Scientist: The target is a phosphopantetheine-binding protein from Streptomyces: MPVDGTTAAEAVLAAFKDVTGDTAPRGLDTLPQDVGEWTSLAHVRLVHAIEQQLGCELPERFLAVGPSLGELAAAAGTGGGTA

The starting antibody Fv, numbered sequentially along each chain, is: VH: QVQLPESGPRLVKPSETLSLTCSVSGESISNSGYSWTWIRQHPGKGLEWIGNIHHDGRTAYSPSLKTRLTISIDTSKNQFYLRLNSATAADTAVYYCARIRIILSGGRLYIVGMDVWGQGTTVTVSS VL: DIVMTQSPLSLPVTPGEPASISCRSSQSFLHSNGNAFIDWYLQKPGQSPQLLIYLVSKRASGVPDRFSGSGSGTYFTLKISRVEAEDVGVYYCMQDMHQPPTFGQGTKVEIK

Computed backbone of the complex, before any changes:
Amino acid sequence: MPVDGTTAAEAVLAAFKDVTGDTAPRGLDTLPQDVGEWTSLAHVRLVHAIEQQLGCELPERFLAVGPSLGELAAAAGTGGGTA
Amino acid sequence: QVQLPESGPRLVKPSETLSLTCSVSGESISNSGYSWTWIRQHPGKGLEWIGNIHHDGRTAYSPSLKTRLTISIDTSKNQFYLRLNSATAADTAVYYCARIRIILSGGRLYIVGMDVWGQGTTVTVSS
Amino acid sequence: DIVMTQSPLSLPVTPGEPASISCRSSQSFLHSNGNAFIDWYLQKPGQSPQLLIYLVSKRASGVPDRFSGSGSGTYFTLKISRVEAEDVGVYYCMQDMHQPPTFGQGTKVEIK
């Protein structure tokens, strides 16, 4: 079972910066409309980076642009390690 | 039979706007599995990414061009556009449009890359 | 920006022999055992670039099996098992993981 959600949150924020080139302006509350560089392509890169970093597989509903960074982190933290 | 011909003026004067059109044929520009890209190649040099656009109008731009750059899309004409303001001689290049394909395989999304390219159009910025 | 460095920059080849091109990134891509968005393109003389390899090692549709890609971390390689005359041109690697996407400087392959 995951040790803490902070590790997932840290990984998501780092991946976001790597993929988009920007620090998330609202941290985990950051939404796609907050960052112009968060395109559909950036989202595919972001999901891939999160899954590789955390050894998880996000549900298909997170593969489209829409969720906040916090929602992505929660999904990765709750289902990633043993799924 | 997807084709991506580029069109627009081949000679642009310094300080004017470089404007190009990519006309997509053989498929719909509105397909959510694709993203639409501008690439350029300076004389005797390699390839440089300019930016991309999705059918919903969302864009990403090269940081070095961002302040002068607009990419736009018209889904009713099946076209997307490049506008680069304040042209200089450094903007002389062959300009390509390209399609990026995203596929779903084994429940995961992958970027295939630029799997279709236009023929390229040379733009010269000169007095 | 991630710098992609290709080696060699010029590669004279004899038809029928193998060829190898390397591409090194200035940063490692994130995860040690994951796929990276690394592409290889060929620009034949007078033509537009064409996609050969995506996701490090997957051949694009219609690309002959003499082309293969491999690598991880900071090092990636394109191999041609038996060069043919139509393989001449400039080969580019590209990373499409970090904004902005960046290309290597190109490797010119020509028949000697």

Every structure and outcome here is predicted rather than measured.

The first round is L:A36L, in the light chain's CDR-L1. The alanine has no steady contact with the target. What does leucine do?

Colleague: It is disfavored by the calculation, so the starting design remains the baseline. The variant has no reliable pose, leaving no contacts to explain the loss.

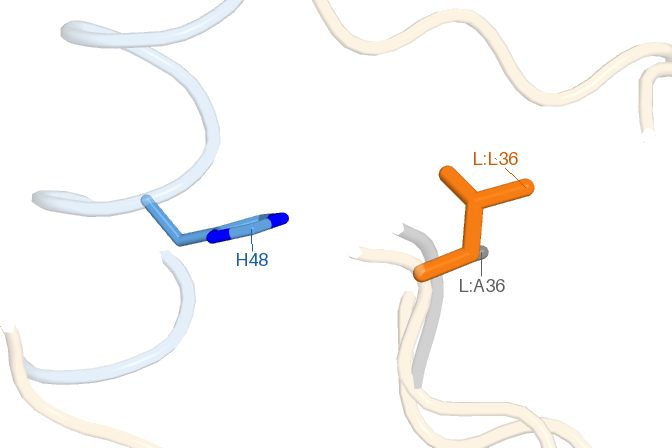
L:A36L laid onto the earlier pose near target H48, with the old side chain gray, the new one orange and target residues blue. These views use one predicted model apiece and draw its polar contacts as dashes; only those that persist from model to model count as bonds in the text.

Scientist: L:F37 rests against target R45 and H48. How does L:F37Q fare?

Colleague: That is a predicted loss, and phenylalanine stays. The glutamine variant cannot be placed with confidence, but a flexible amide probably replaces a broad ring poorly against this helix.

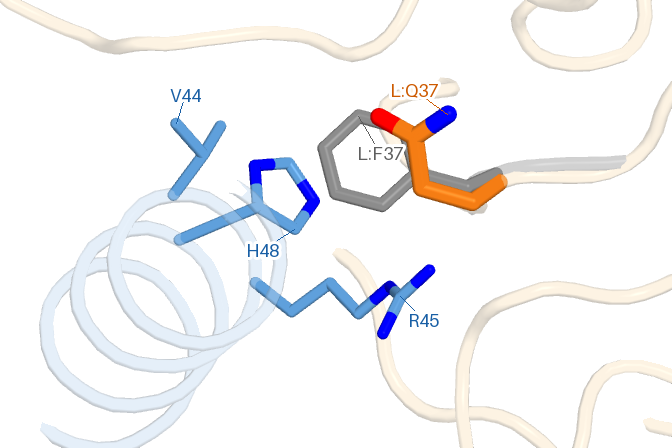
L:F37Q laid onto the earlier pose, with target V44, R45 and H48.

Scientist: Back at L:A36, which has no regular target partner, what about L:A36Q?

Colleague: The calculation disfavors it, and the binding geometry is uncertain. Since both a greasy and a polar replacement lose, the loop may need something small here. Alanine stays.

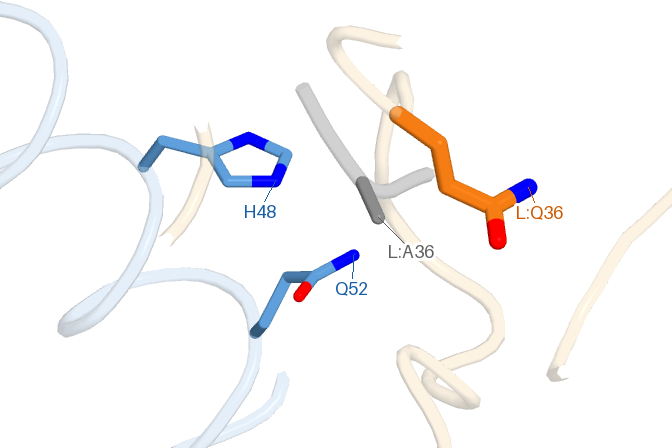
L:A36Q with target H48 and Q52.

Scientist: In the heavy chain's CDR-H3, H:I100 touches target L41. What happens with H:I100P?

Colleague: A predicted loss, so the swap is dropped. No dependable pose emerges. Proline restricts the backbone and may distort the loop while giving up hydrophobic contact with target L41.

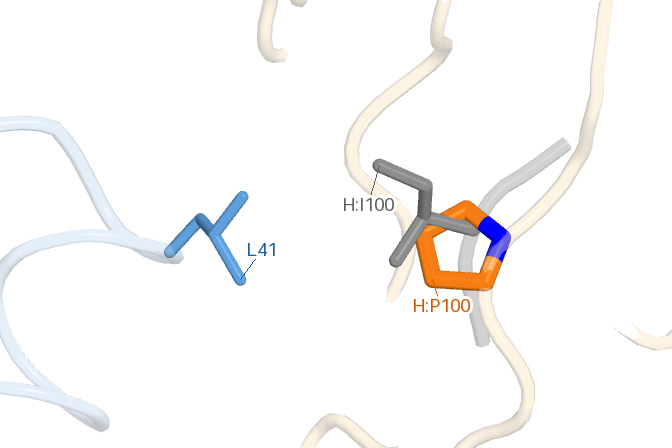
H:I100P with target L41.

Scientist: L:H31 lies against target Q52 and Q53. What does L:H31S give?

Colleague: A predicted gain, and it becomes the baseline. Serine no longer reaches target Q53, but it touches Q52 and hydrogen-bonds to it. The small hydroxyl may suit that amide better than the histidine ring does.

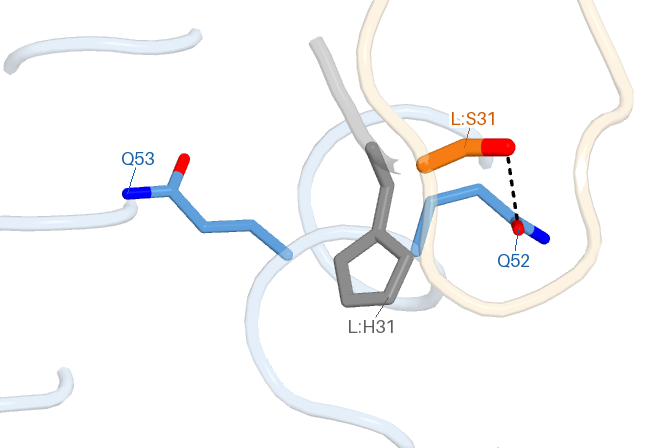
L:H31S with target Q52 and Q53.

Scientist: In CDR-L3, L:D96 holds target R45 through a salt bridge and a hydrogen bond from its own backbone. How about L:D96L?

Colleague: The calculation favors it, and leucine is carried forward. The backbone bond survives without the salt bridge. L:F37 trades target R45 for V44, H:I111 loses R45, and L:S31 loosens from Q52. Perhaps stripping water from the aspartate costs more than its charge pairing repays, though the repacking could also contribute.

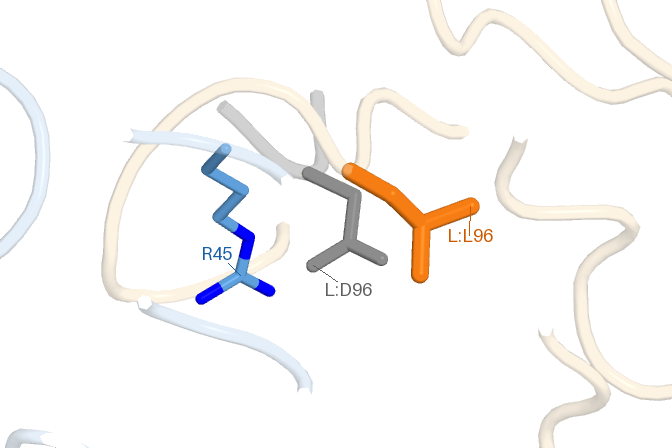
L:D96L with target R45.

Scientist: This round combines H:L109Y/L:S31R. The leucine contacts target V44 and L63, while the serine now only grazes Q52. What is the result?

Colleague: Together they are favored and become the baseline. Tyrosine keeps both contacts, and its backbone hydrogen-bonds to target H48. Arginine just brushes target Q53. Elsewhere, H:H54 bonds to target S40, H:R58 bonds to the backbone of W38, and H:R108 meets L63. The benefit may be spread across the interface, and neither swap can be credited alone.

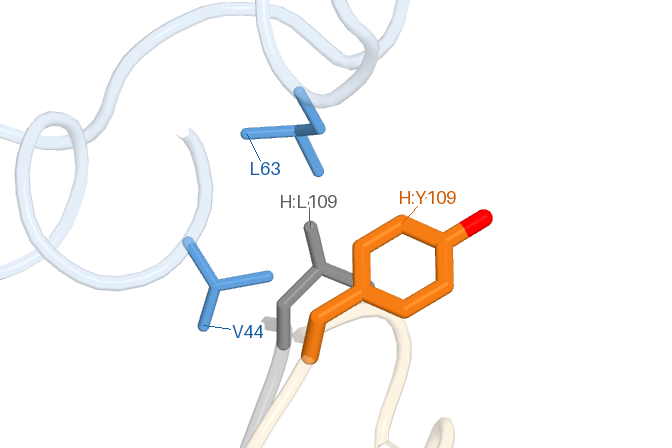
H:L109Y with target V44 and L63.

Scientist: H:I111 sits against target L41 and V44. What comes of H:I111L?

Colleague: A large predicted loss, so isoleucine stays. There is no trustworthy pose to inspect. The two side chains are equal in size and similarly hydrophobic, which suggests that the position of the branch matters for packing or loop shape.

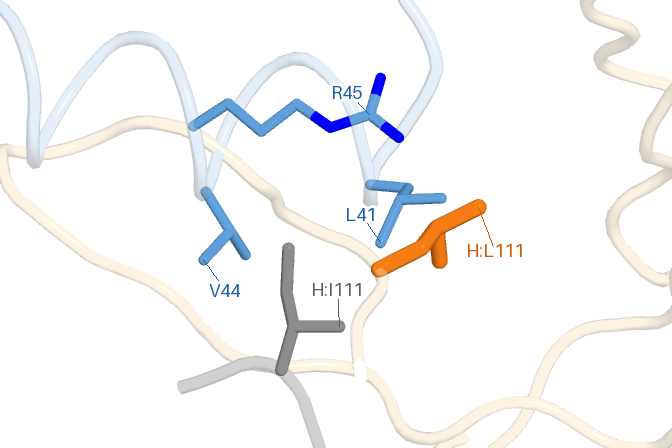
H:I111L laid onto the earlier pose, with target L41, V44 and R45.

Scientist: And L:L30M/L:N33G? In the baseline, the leucine only skims target Q52, and the asparagine has no lasting target contact.

Colleague: The pair brings a predicted gain, and both are kept. Methionine settles against target H48 and Q52, while glycine still has no steady partner. L:S32 gains a hydrogen bond to the backbone of target Q52, and H:R108 packs against E51. Methionine's reach or glycine's flexibility may help seat CDR-L1, but this round cannot separate them.

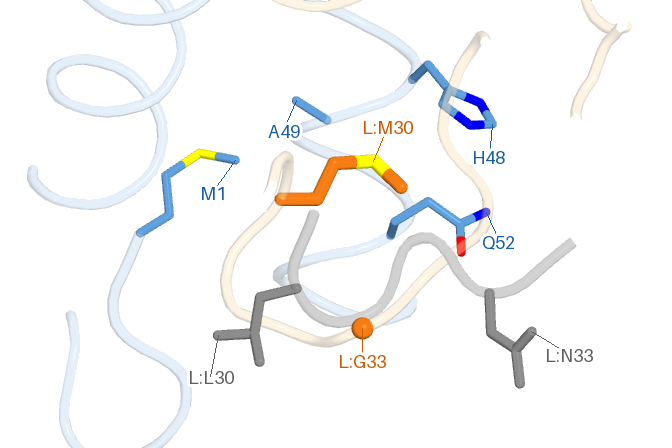
L:L30M/L:N33G, with the old binder laid onto the new pose beside target M1, H48, A49 and Q52.

Scientist: In CDR-H2, H:H54 touches target T39 and L41. H:R58 touches T39 too, and hydrogen-bonds to the target backbone at P32, V35 and W38. How does H:H54K/H:R58I do?

Colleague: It is strongly disfavored by the calculation, and the baseline stands. The complex has no convincing arrangement. Isoleucine's side chain cannot donate arginine's hydrogen bonds, a plausible cause, but the lysine could also be responsible.

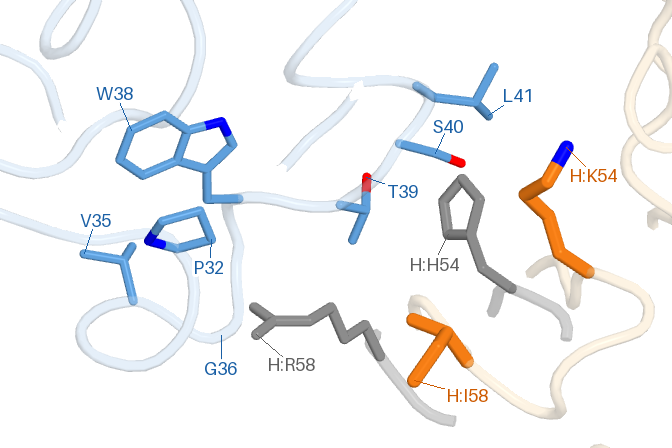
H:H54K/H:R58I with target P32, V35, W38, T39 and L41.

Scientist: L:L96 bonds through its backbone to target R45. What about L:L96K?

Colleague: The predicted loss is large, so leucine remains. The backbone bond persists and some contacts appear elsewhere, including a hydrogen bond from L:H98 to target D18. However, H:I102 loses target V44, H:R108 stops packing against E51, and L:S32 loses its bond to Q52. Lysine may be repelled by target R45. With leucine also ahead of aspartate, this site seems to prefer an uncharged side chain.

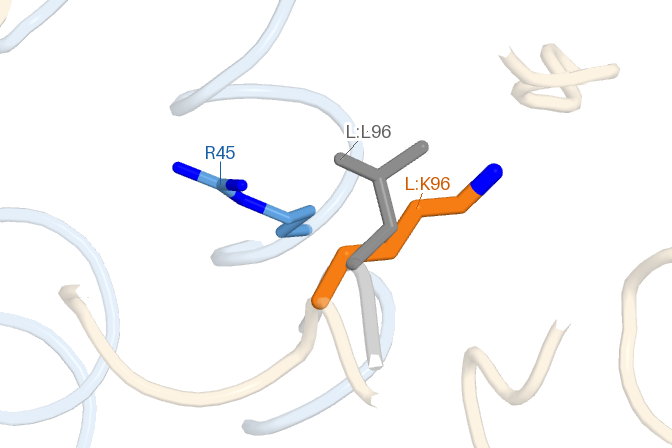
L:L96K with target R45.

Scientist: L:F37 now spans target V44, R45 and H48. Where does L:F37L land?

Colleague: The calculation strongly disfavors it, and it is discarded. Leucine keeps target R45 and H48 but misses V44. L:M30 loses target H48 and L:S32 loses its Q52 bond, although L:R31 and H:S35 gain contacts. As glutamine also loses here, the ring's breadth probably matters beyond simple hydrophobicity.

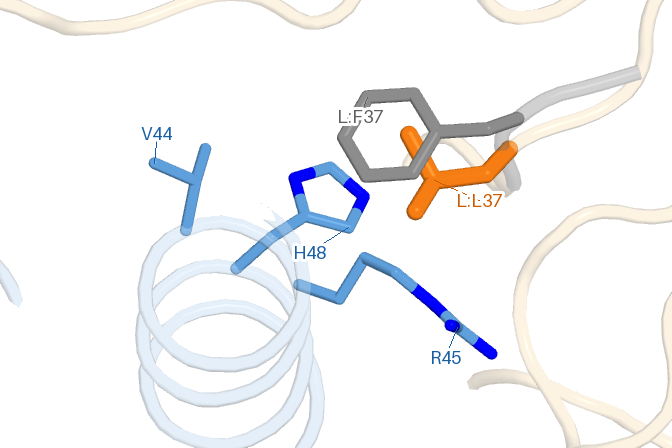
L:F37L with target V44, R45 and H48.

Scientist: L:Q99 pairs backbone to backbone with target D18, touches T20 and G21, and hydrogen-bonds to R45. What does L:Q99L do?

Colleague: It gives a large predicted loss, and glutamine is retained. Leucine preserves those contacts except the bond to target R45, which its side chain cannot make. That is a likely cause, though H:R58 also loses target T39 and L:S32 its Q52 bond, while H:I111 regains R45.

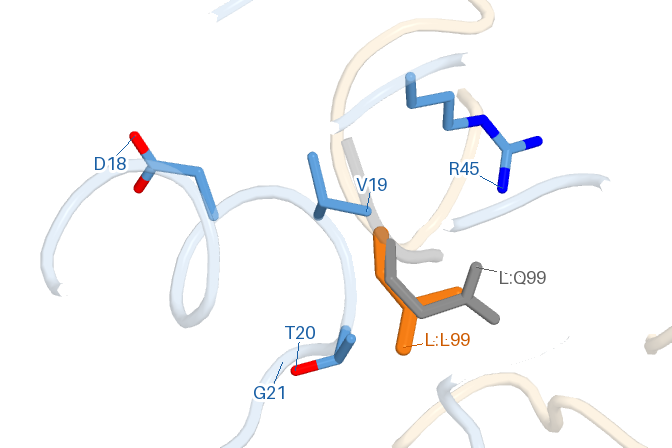
L:Q99L with target D18, V19, T20, G21 and R45.

Scientist: L:M30 leans on target H48 and Q52. How does L:M30N compare?

Colleague: The prediction is about level, so methionine stays. Asparagine makes only glancing contact with target Q52, and L:F37 loses R45. Methionine's packing therefore seems dispensable, hinting that glycine may have mattered in the earlier pair.

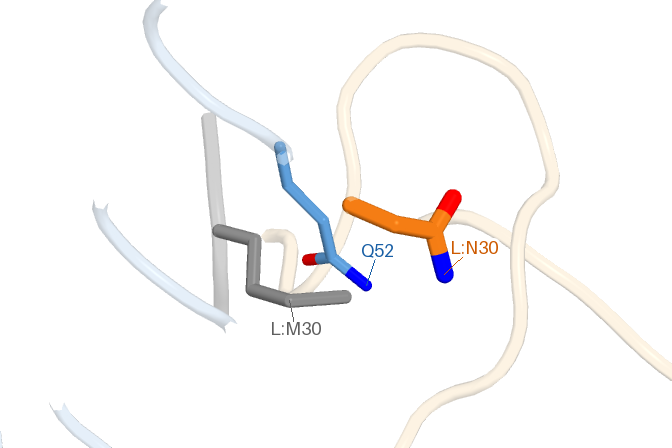
L:M30N, with the old binder laid onto the new pose beside target Q52.

Scientist: H:Y109 covers target V44 and L63. What follows from H:Y109N?

Colleague: Essentially no predicted change, and the baseline keeps tyrosine. Asparagine holds target V44 but not L63, and L:S32 loses its Q52 bond. Neither the ring nor that bond appears essential, so losing the bond probably does not by itself explain the earlier large losses.

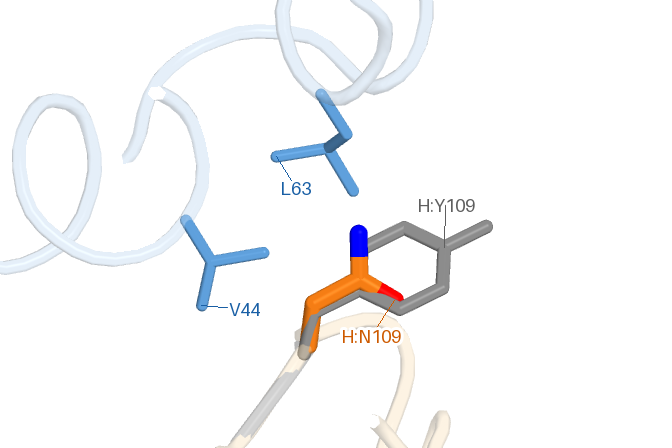
H:Y109N with target V44 and L63.

Scientist: Which design comes out best overall?

Colleague: The one carrying H:L109Y/L:L30M/L:H31R/L:N33G/L:D96L, a large predicted gain over the start, with a confidently modelled interface: VH: QVQLPESGPRLVKPSETLSLTCSVSGESISNSGYSWTWIRQHPGKGLEWIGNIHHDGRTAYSPSLKTRLTISIDTSKNQFYLRLNSATAADTAVYYCARIRIILSGGRYYIVGMDVWGQGTTVTVSS VL: DIVMTQSPLSLPVTPGEPASISCRSSQSFMRSGGNAFIDWYLQKPGQSPQLLIYLVSKRASGVPDRFSGSGSGTYFTLKISRVEAEDVGVYYCMQLMHQPPTFGQGTKVEIK

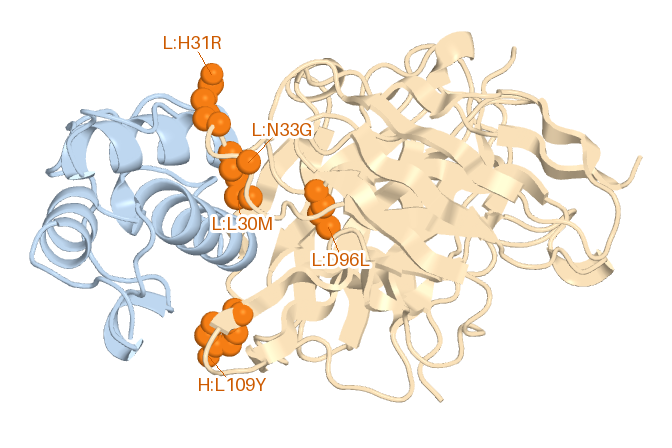
The whole final complex, with the target pale blue, the binder pale orange and side chains that differ from the start as orange spheres.

Scientist: What does this target want from a binder?

Colleague: The predictions favor closely fitted hydrophobic side chains along the helix bearing target L41, V44, R45 and H48: isoleucines at H:100 and H:111, and phenylalanine at L:37. H:I102 shares that patch but is untested. Around target R45, they favor uncharged leucine at L:96 and hydrogen-bonding glutamine at L:99.

At the edges, they favor keeping H:H54 and H:R58 together by the target loop around W38 and T39. The modelled salt bridges from H:R108 to target E51 and E57, and from H:K66 to E37, are also untested. L:30 and H:109 are more forgiving, as each tolerates asparagine.

The predictions argue against enlarging L:A36, putting proline at H:100, moving the branch at H:111, removing the ring at L:37, losing the amide at L:99, or placing a charge, especially a positive one, at L:96.